Researcher: A lysine sits on a strand beside a patch of leucine and isoleucine side chains, putting a positive charge next to an oily surface. This site belongs to metallo-beta-lactamase domain-containing protein 1-like isoform X2 from butterflies (Papilionoidea), possibly just one domain of it.

The target sequence is: MCDIVVMYDGYSNLKNKHEMKANCSCTLIKGFHNIVVDTMTSWDRDKIILALKKEDLTVDDISYVISTHGHSDHIGNNNLFLKAKHIVGFSVSFKDDYYLHPFDEGEEFKINNNVKVIPTPGHTLTDVTVLVISNSKETVALTGRATVSFNIGKKKTFFFLFNLYFRNY

The starting nanobody is: QVQLQESGGGLVQAGGSLRLSCAASGSIDSFVYMGWYRQAPGKQRELVAVILGTGPTYADSVKGRFTISRDNAKNTVYLQMDSLRPEDTAVYYCNAIDGDDDLTTYWGQGTQVTVSS

In silico complex, binder last:
């Protein structure tokens, strides 16, 4: 059984042609494995620690950290999670051991019966999406740019709009 | 158990177009992910295009030439392939993930696309 906690909502705002303000969503999946999806910027360290503490967790309680892709506002605090397996885009590792998972062939990475990591390249060449079946039987997609919820008979959708700047990298 | 069946492959000259179809044996309303992959002889299978809730995503090699779409009324996913090149020659596979069936992944059997120069 998994609970999904959006600890911080992402944002993306153009200030002008050459400047933007952006951060990813930071999402916790609580269950048999505790999973953090996208770790924001390096300047958000204390925010993440505080949000985990509100959920009665420490950084050491996290089994997986997943970065949907490798932009700086998605990986900024991966270094907090030294006991976790790291999935950064198509890269799967623990410390300096790499598991050569064939995401590039379309193979999903199954964490458990409720949580899968699937290849969804397009924003970068190696983006992944986390699919979760929540306790309420909703299917939730965590894409790093937008959270999408699928529900039979009820619509629950989380949108985090990436501006066109991220799409043009 | 859902079955996926690709069709629409064939032989086409470079610069030509084909439309691939992936017909499901049941409703696709619960599909949270639908994709097209391809495998050329002697190469690994590679992603071509996917649909995930927020819209389509494409491999760089096909951006601007290929379009993925879904038609829930027909329980079918399409891949429109324009400006075809010899390097697009491959077996094309569709897949899908069913959110109502514990995120079960289904794969089709494939359809051959051959682009002659």

Numbering each chain sequentially, how do they meet?

Modeller: Every structure and binding outcome here is computed, not measured. That lysine is target Lys116. The binder's CDR3 loop lies against it and nearby Leu131 and Ile133, CDR1 covers target Ile118 and Thr120, and the framework reaches target Glu105.

Researcher: What happens with Ser30 to Gly in CDR1 and Asp102 to Glu in CDR3?

Modeller: Predicted binding is essentially unchanged. Position 30 still grazes target Ile152, and the longer glutamate adds only a light touch on target Lys116. The starting design remains the current lead.

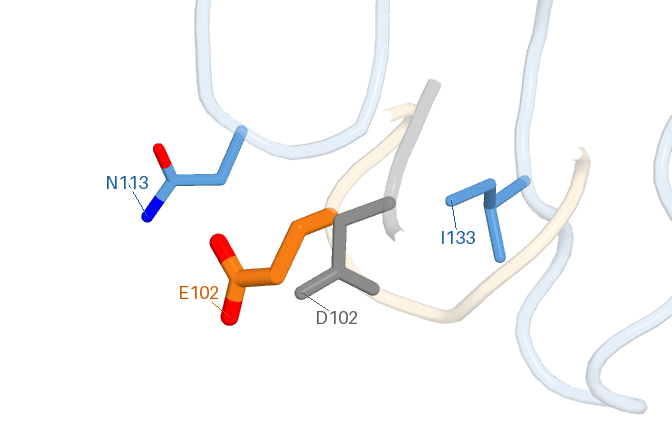
Asp102 to Glu near target Asn113 and Ile133, with the old side chain gray, the new one orange and target residues blue. Each close-up shows one of several predicted models, with close polar atoms joined by dashes; the description keeps to bonds found in a majority of the models.

Researcher: And Tyr33 to Gln, Tyr58 to Val, Asp100 to Tyr and Thr105 to Ser, across all three CDRs?

Modeller: Predicted affinity decreases, and the mutant has no reliable placement. In the current lead, Tyr33 covers target Ile118 and Thr120, while Thr105 hydrogen-bonds to target Glu108 and Lys116. Losing the ring could be costly, but four simultaneous mutations obscure the cause.

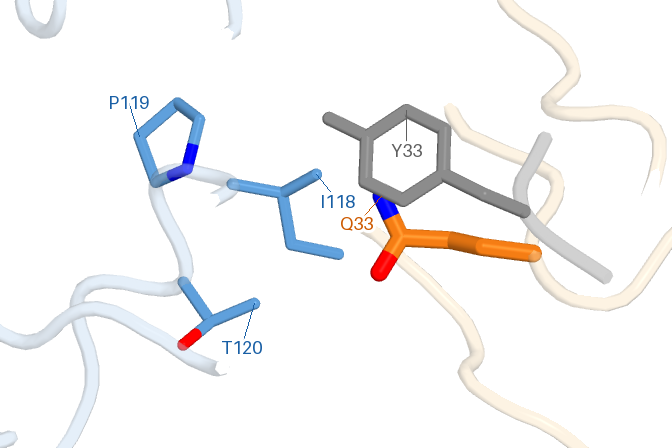
Tyr33 to Gln beside target Ile118, Pro119 and Thr120.

Researcher: What about Gly55 to Phe and Thr57 to Ser in CDR2, with Asp100 to Gly in CDR3?

Modeller: Predicted binding is improved, making this the current lead. Ser57 hydrogen-bonds to the backbone of target Pro121, which threonine only brushed. Phe55 skims target Val148, and Gly100 loosens the contact with target Ile152. Binder Val32 and Leu47 also gain target Phe158 and Pro119, respectively. No single mutation can take the credit.

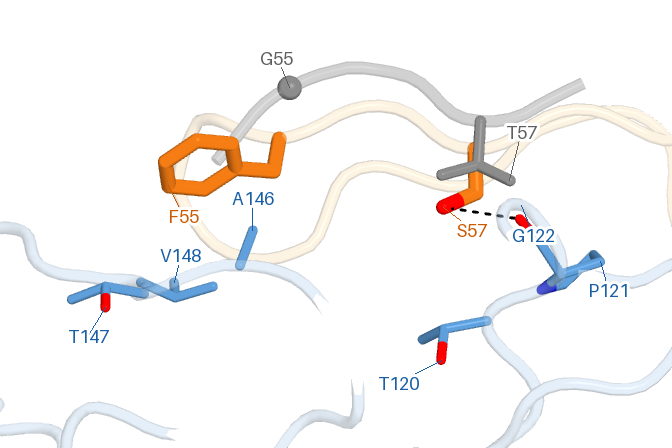
Thr57 to Ser and Gly55 to Phe, with target Pro121, Gly122 and Val148.

Researcher: Suppose CDR3 takes Asp102 to Glu and Leu103 to Phe.

Modeller: The pair is predicted to destabilize the complex. Phe103 keeps leucine's contacts with target Lys116, Leu131 and Ile133 and adds Asn114, Val132 and Thr139, while Glu102 stays peripheral. Binder Val32 loses target Phe158, so the bulkier ring may shift the fit elsewhere.

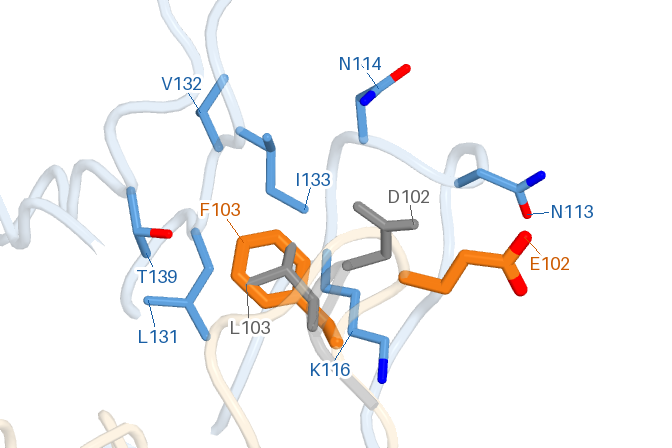
Leu103 to Phe and Asp102 to Glu, with target Asn113, Lys116, Leu131 and Ile133.

Researcher: How about Tyr33 to Phe, Gly99 to Met, Leu103 to Glu and Thr105 to Met?

Modeller: Predicted affinity decreases sharply, leaving no trustworthy pose. Glutamate would put a charge against target Leu131 and Ile133, and Met105 cannot reproduce threonine's hydroxyl bonds. Either could contribute, as could crowding at position 99.

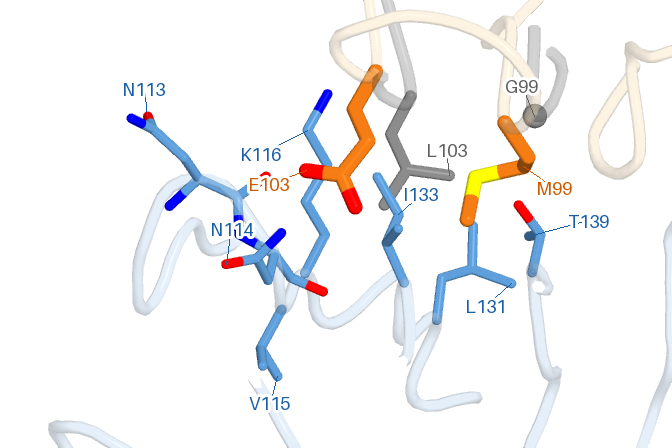
Leu103 to Glu and Gly99 to Met, laid onto the earlier design's pose near target Leu131, Ile133 and Thr139.

Researcher: And Gly99 to Ala with Leu103 to Phe, both in CDR3?

Modeller: This is expected to reduce affinity. Ala99 rests against target Thr139 and Ile152 but loses glycine's backbone hydrogen bond to Thr139. Phe103 again covers more surface, apparently without compensating.

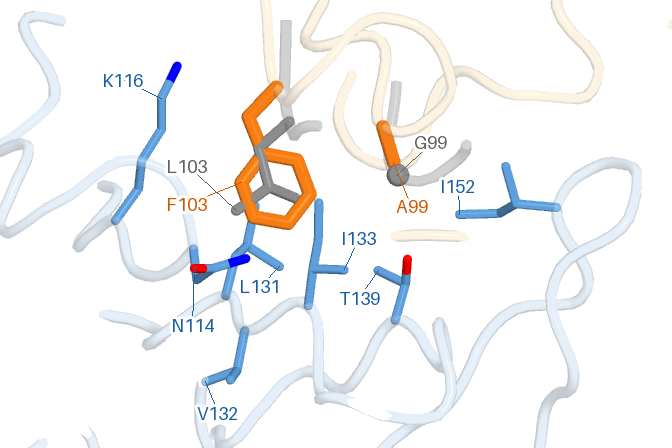
Leu103 to Phe and Gly99 to Ala, with target Lys116, Leu131, Thr139 and Ile152.

Researcher: What follows from Phe31 to Thr, Ser57 to Gly, Asn95 to Glu and Asp102 to Val?

Modeller: Predicted binding is reduced. Glu95, at the base of CDR3, brings a negative charge near target Glu108, and the hydrogen bonds from binder positions 57 and 99 disappear. These costs seem to outweigh Val102 settling against target Asn113 and a new salt bridge from binder Asp101 to target Lys137.

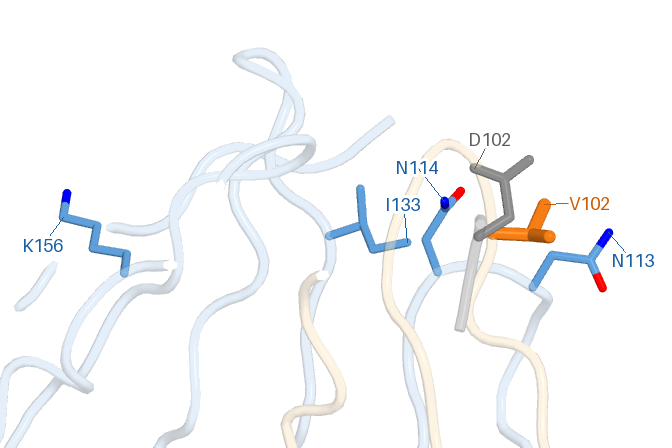
Asp102 to Val near target Asn113, Asn114 and Ile133.

Researcher: Consider Asp29 to Ser in CDR1, Phe55 to Gly and Gly99 to Ala.

Modeller: Predicted affinity decreases. Ser29 only skims the target, Gly55 gives up the light contact with target Val148, and Ala99 again lacks the bond to target Thr139. Glycine may suit that close backbone approach better.

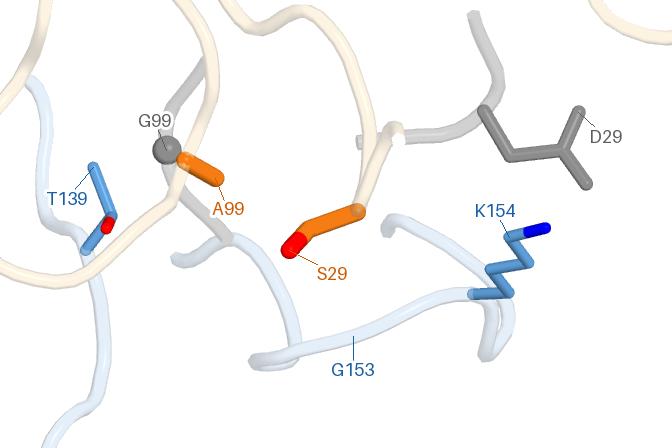
Asp29 to Ser and Gly99 to Ala near target Thr139, Gly153 and Lys154, with the old binder laid onto the new pose.

Researcher: And Thr54 to Gly and Phe55 to Gly in CDR2, plus Gly100 to Asp and Asp102 to Glu?

Modeller: Together they are predicted to destabilize the complex. Positions 55 and 100 lose faint contacts with target Val148, Ile152 and Lys156, which explains little. A glycine-rich CDR2 might be too flexible.

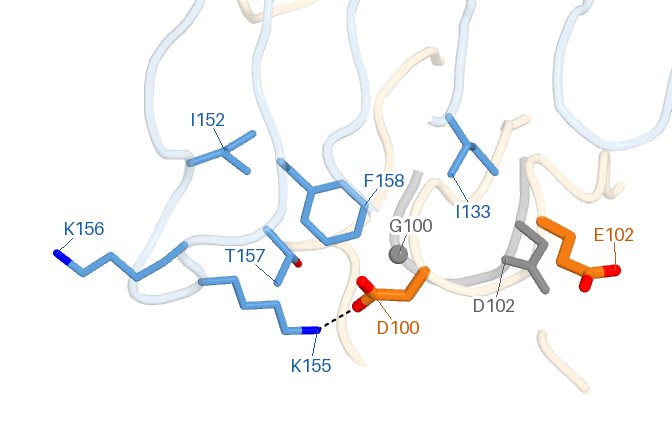
Gly100 to Asp and Asp102 to Glu, with target Ile133, Ile152 and Lys156.

Researcher: What about Ser30 to Gly with Leu103 to Phe?

Modeller: Predicted binding is reduced. Gly30 grazes target Ile152 just as serine does. Phe103 widens its footprint while binder Val32 loses target Phe158, so broader contact at one position need not help the whole interface.

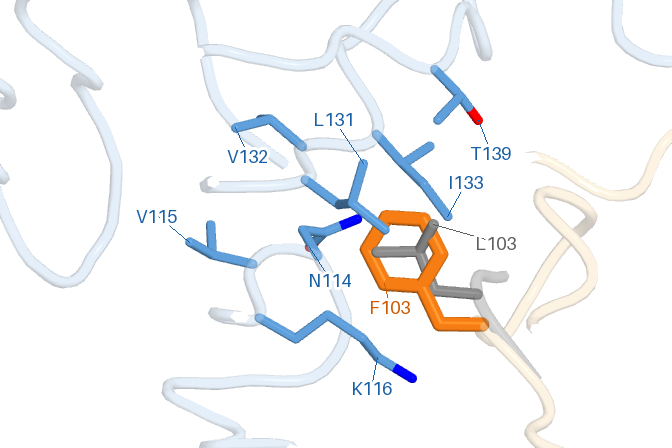
Leu103 to Phe among target Lys116, Leu131, Ile133 and Thr139.

Researcher: Take Ser30 to Thr and Phe31 to Tyr in CDR1, with Asp102 to Tyr.

Modeller: Predicted affinity stays about level, so the current lead stands. Thr30 sits more firmly against target Ile152, but both tyrosines merely brush the surface, and binder Val32 loses target Phe158. These edge positions appear tolerant.

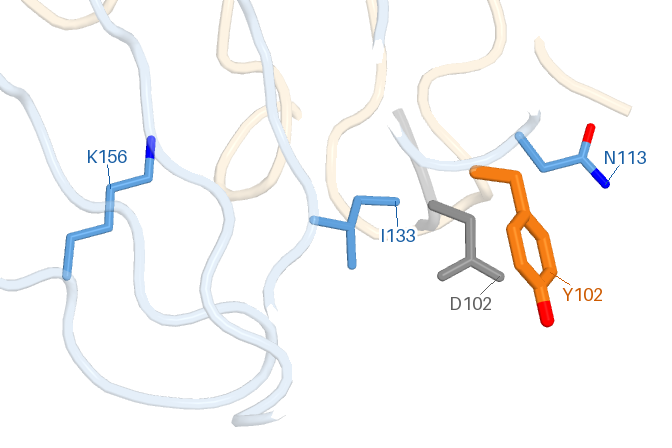
Asp102 to Tyr near target Asn113, Ile133 and Lys156.

Researcher: How does Tyr33 to Phe with Asp102 to Glu fare?

Modeller: Predicted affinity increases, and this mutant becomes the current lead. Phe33 still covers target Ile118 and Thr120, though the hydrogen bond to the Pro119 backbone is gone. Glu102 touches the target as lightly as aspartate did. The ring seems to matter more than its hydroxyl, but the contacts do not explain the gain.

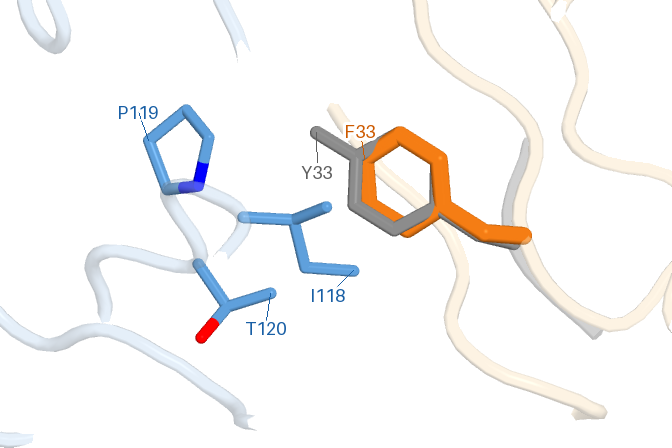
Tyr33 to Phe beside target Ile118, Pro119 and Thr120.

Researcher: On that background, what do Gly99 to Ala and Leu103 to Phe do?

Modeller: They are expected to reduce affinity greatly. Position 99 loses its bond to target Thr139, binder Ile97 loses its hold on target Leu131, and binder Ser30 slips from target Ile152. Phe103 spreads further than leucine, but enlarging both residues may displace the loop.

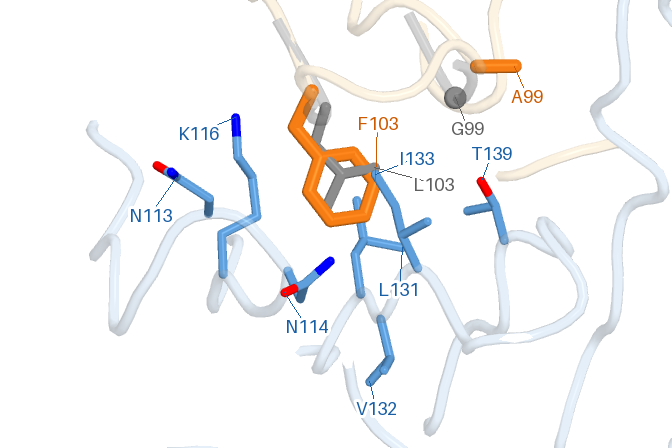
Leu103 to Phe and Gly99 to Ala, with target Lys116, Leu131, Ile133 and Thr139.

Researcher: And Tyr58 to Arg in CDR2, with Ile97 to Thr, Gly100 to Ser and Glu102 to Ala in CDR3?

Modeller: Predicted binding is reduced. Smaller, more polar Thr97 only grazes target Leu131, where isoleucine fits snugly, a plausible cause. Ser100 gains firmer contact with target Ile152, while positions 58 and 102 remain marginal.

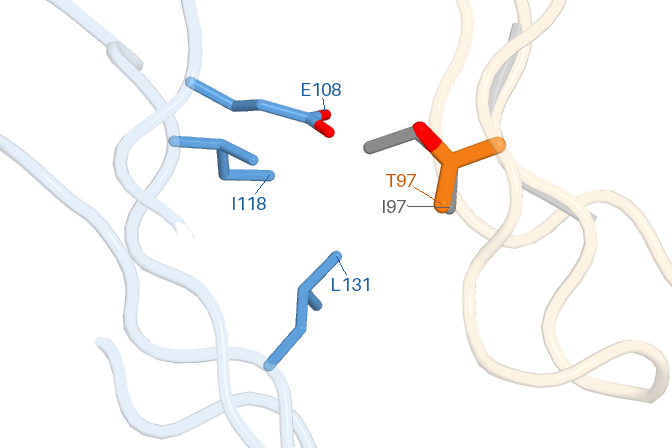
Ile97 to Thr near target Glu108, Ile118 and Leu131.

Researcher: What about Met34 to Ser in CDR1, with Leu103 to Phe and Thr104 to Asp?

Modeller: Predicted binding is about unchanged, and the current lead stays. Phe103 adds target Asn114 and Val132, Asp104 brushes target Lys116, and binder Val32 gains target Ile152. Position 34 makes no steady contact, so any help it gives in accommodating the ring would be indirect.

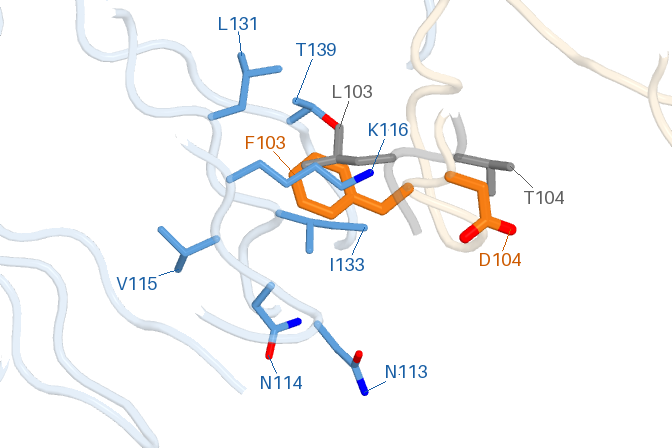
Leu103 to Phe and Thr104 to Asp, with target Asn114, Lys116 and Leu131.

Researcher: Suppose CDR3 carries Ile97 to Glu and Asp101 to Glu.

Modeller: That is predicted to destabilize the complex severely, with no dependable pose. Glu97 would replace a hydrophobic partner for target Leu131 with a negative charge near target Glu108. It is the likelier cause, since binder Asp101 only grazes target Ile133.

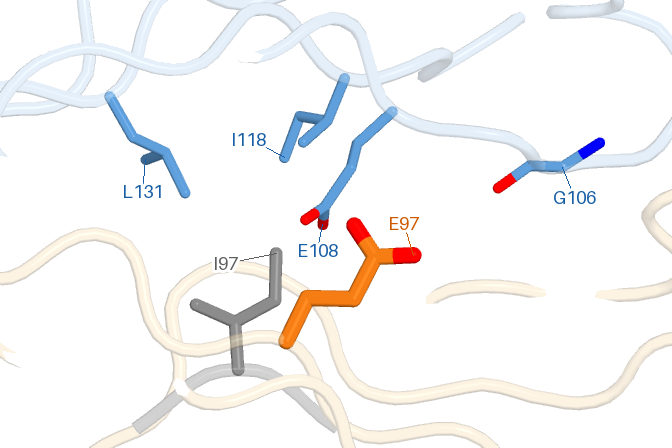
Ile97 to Glu, laid onto the earlier design's pose near target Glu108, Ile118 and Leu131.

Researcher: And Phe33 to Met, Gly53 to Trp in CDR2, and Leu103 to Gln?

Modeller: Predicted affinity decreases steeply, and the placement is too uncertain to read. The mutant removes the ring over target Ile118, adds bulk near target Phe150 and offers a polar amide to target Leu131 and Ile133. Any of these could be responsible.

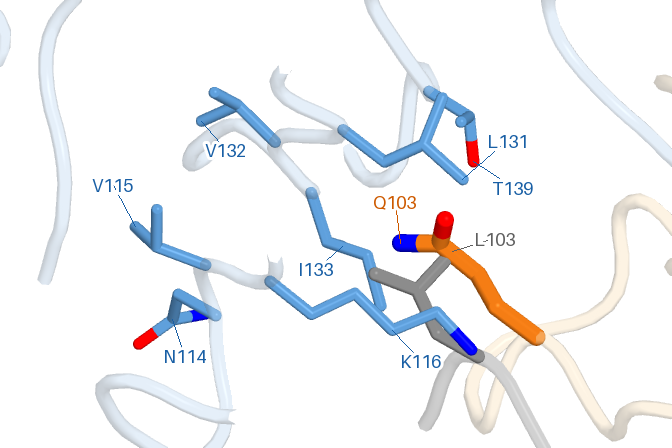
Leu103 to Gln among target Lys116, Leu131 and Ile133.

Researcher: How about Met34 to Ser, Phe55 to Asn, Asp98 to Val and Leu103 to Phe?

Modeller: This combination is expected to enhance affinity and becomes the current lead. Phe103 makes its broad contact, with its backbone now bonded to target Asn113 instead of Lys116. Binder Asp101 gains a backbone bond to target Asn114 and a salt bridge to Lys137, and binder Val32 reaches target Ile152. Gly99's bond to target Thr139 is lost, as is position 55's contact with target Phe160.

Ser34, Asn55 and Val98 have no steady target contacts. Both mutants that carry Phe103 without a predicted penalty also have Ser34, which suggests cooperation without proving it.

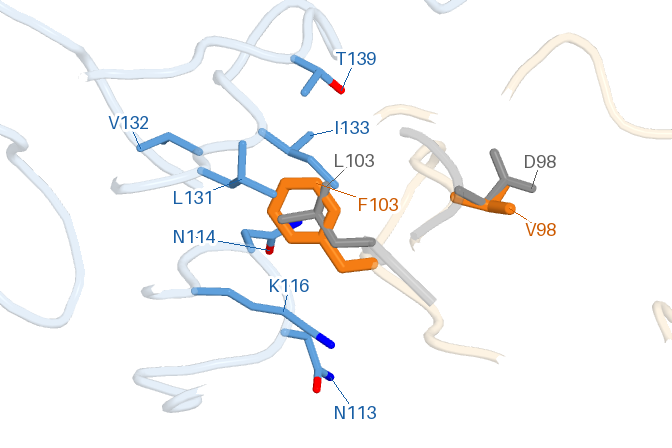
Leu103 to Phe and Asp98 to Val, with target Asn113, Asn114, Lys116, Leu131 and Ile133.

Researcher: Which design is best overall?

Modeller: That last mutant, with a confidently modelled interface and far better predicted binding than the start.

Its sequence is: QVQLQESGGGLVQAGGSLRLSCAASGSIDSFVFSGWYRQAPGKQRELVAVILGTNPSYADSVKGRFTISRDNAKNTVYLQMDSLRPEDTAVYYCNAIVGGDEFTTYWGQGTQVTVSS

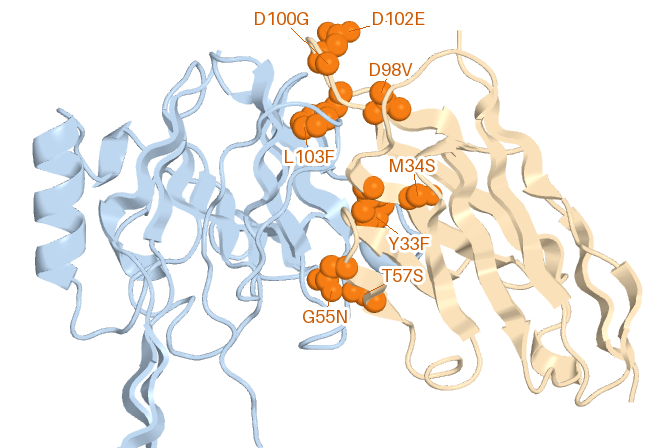
The whole final complex, with the target pale blue, the binder pale orange and side chains that differ from the start as orange spheres.

Researcher: What does this target want from a binder?

Modeller: The predictions favor hydrophobic side chains at the center: an aromatic ring at binder position 33 over target Ile118 and Thr120, isoleucine at 97 against target Leu131, and leucine or phenylalanine at 103 across target Lys116, Leu131 and Ile133. Phenylalanine is favored only alongside other mutations, and binder Val32 helps cover the same patch.

Polar contacts surround these. Binder Thr105 bonds to target Glu108 and Lys116, Ser57 to the target Pro121 backbone, Asp101 to target Lys137, and framework Gln44 and Arg45 to target Glu105. Binder positions 30 and 102 seem more forgiving.

Although these mutations only appear in combinations, the predictions argue against polar or charged side chains at binder positions 97 and 103, acids at 95 or 97 near target Glu108, losing the ring at 33, and enlarging Gly99.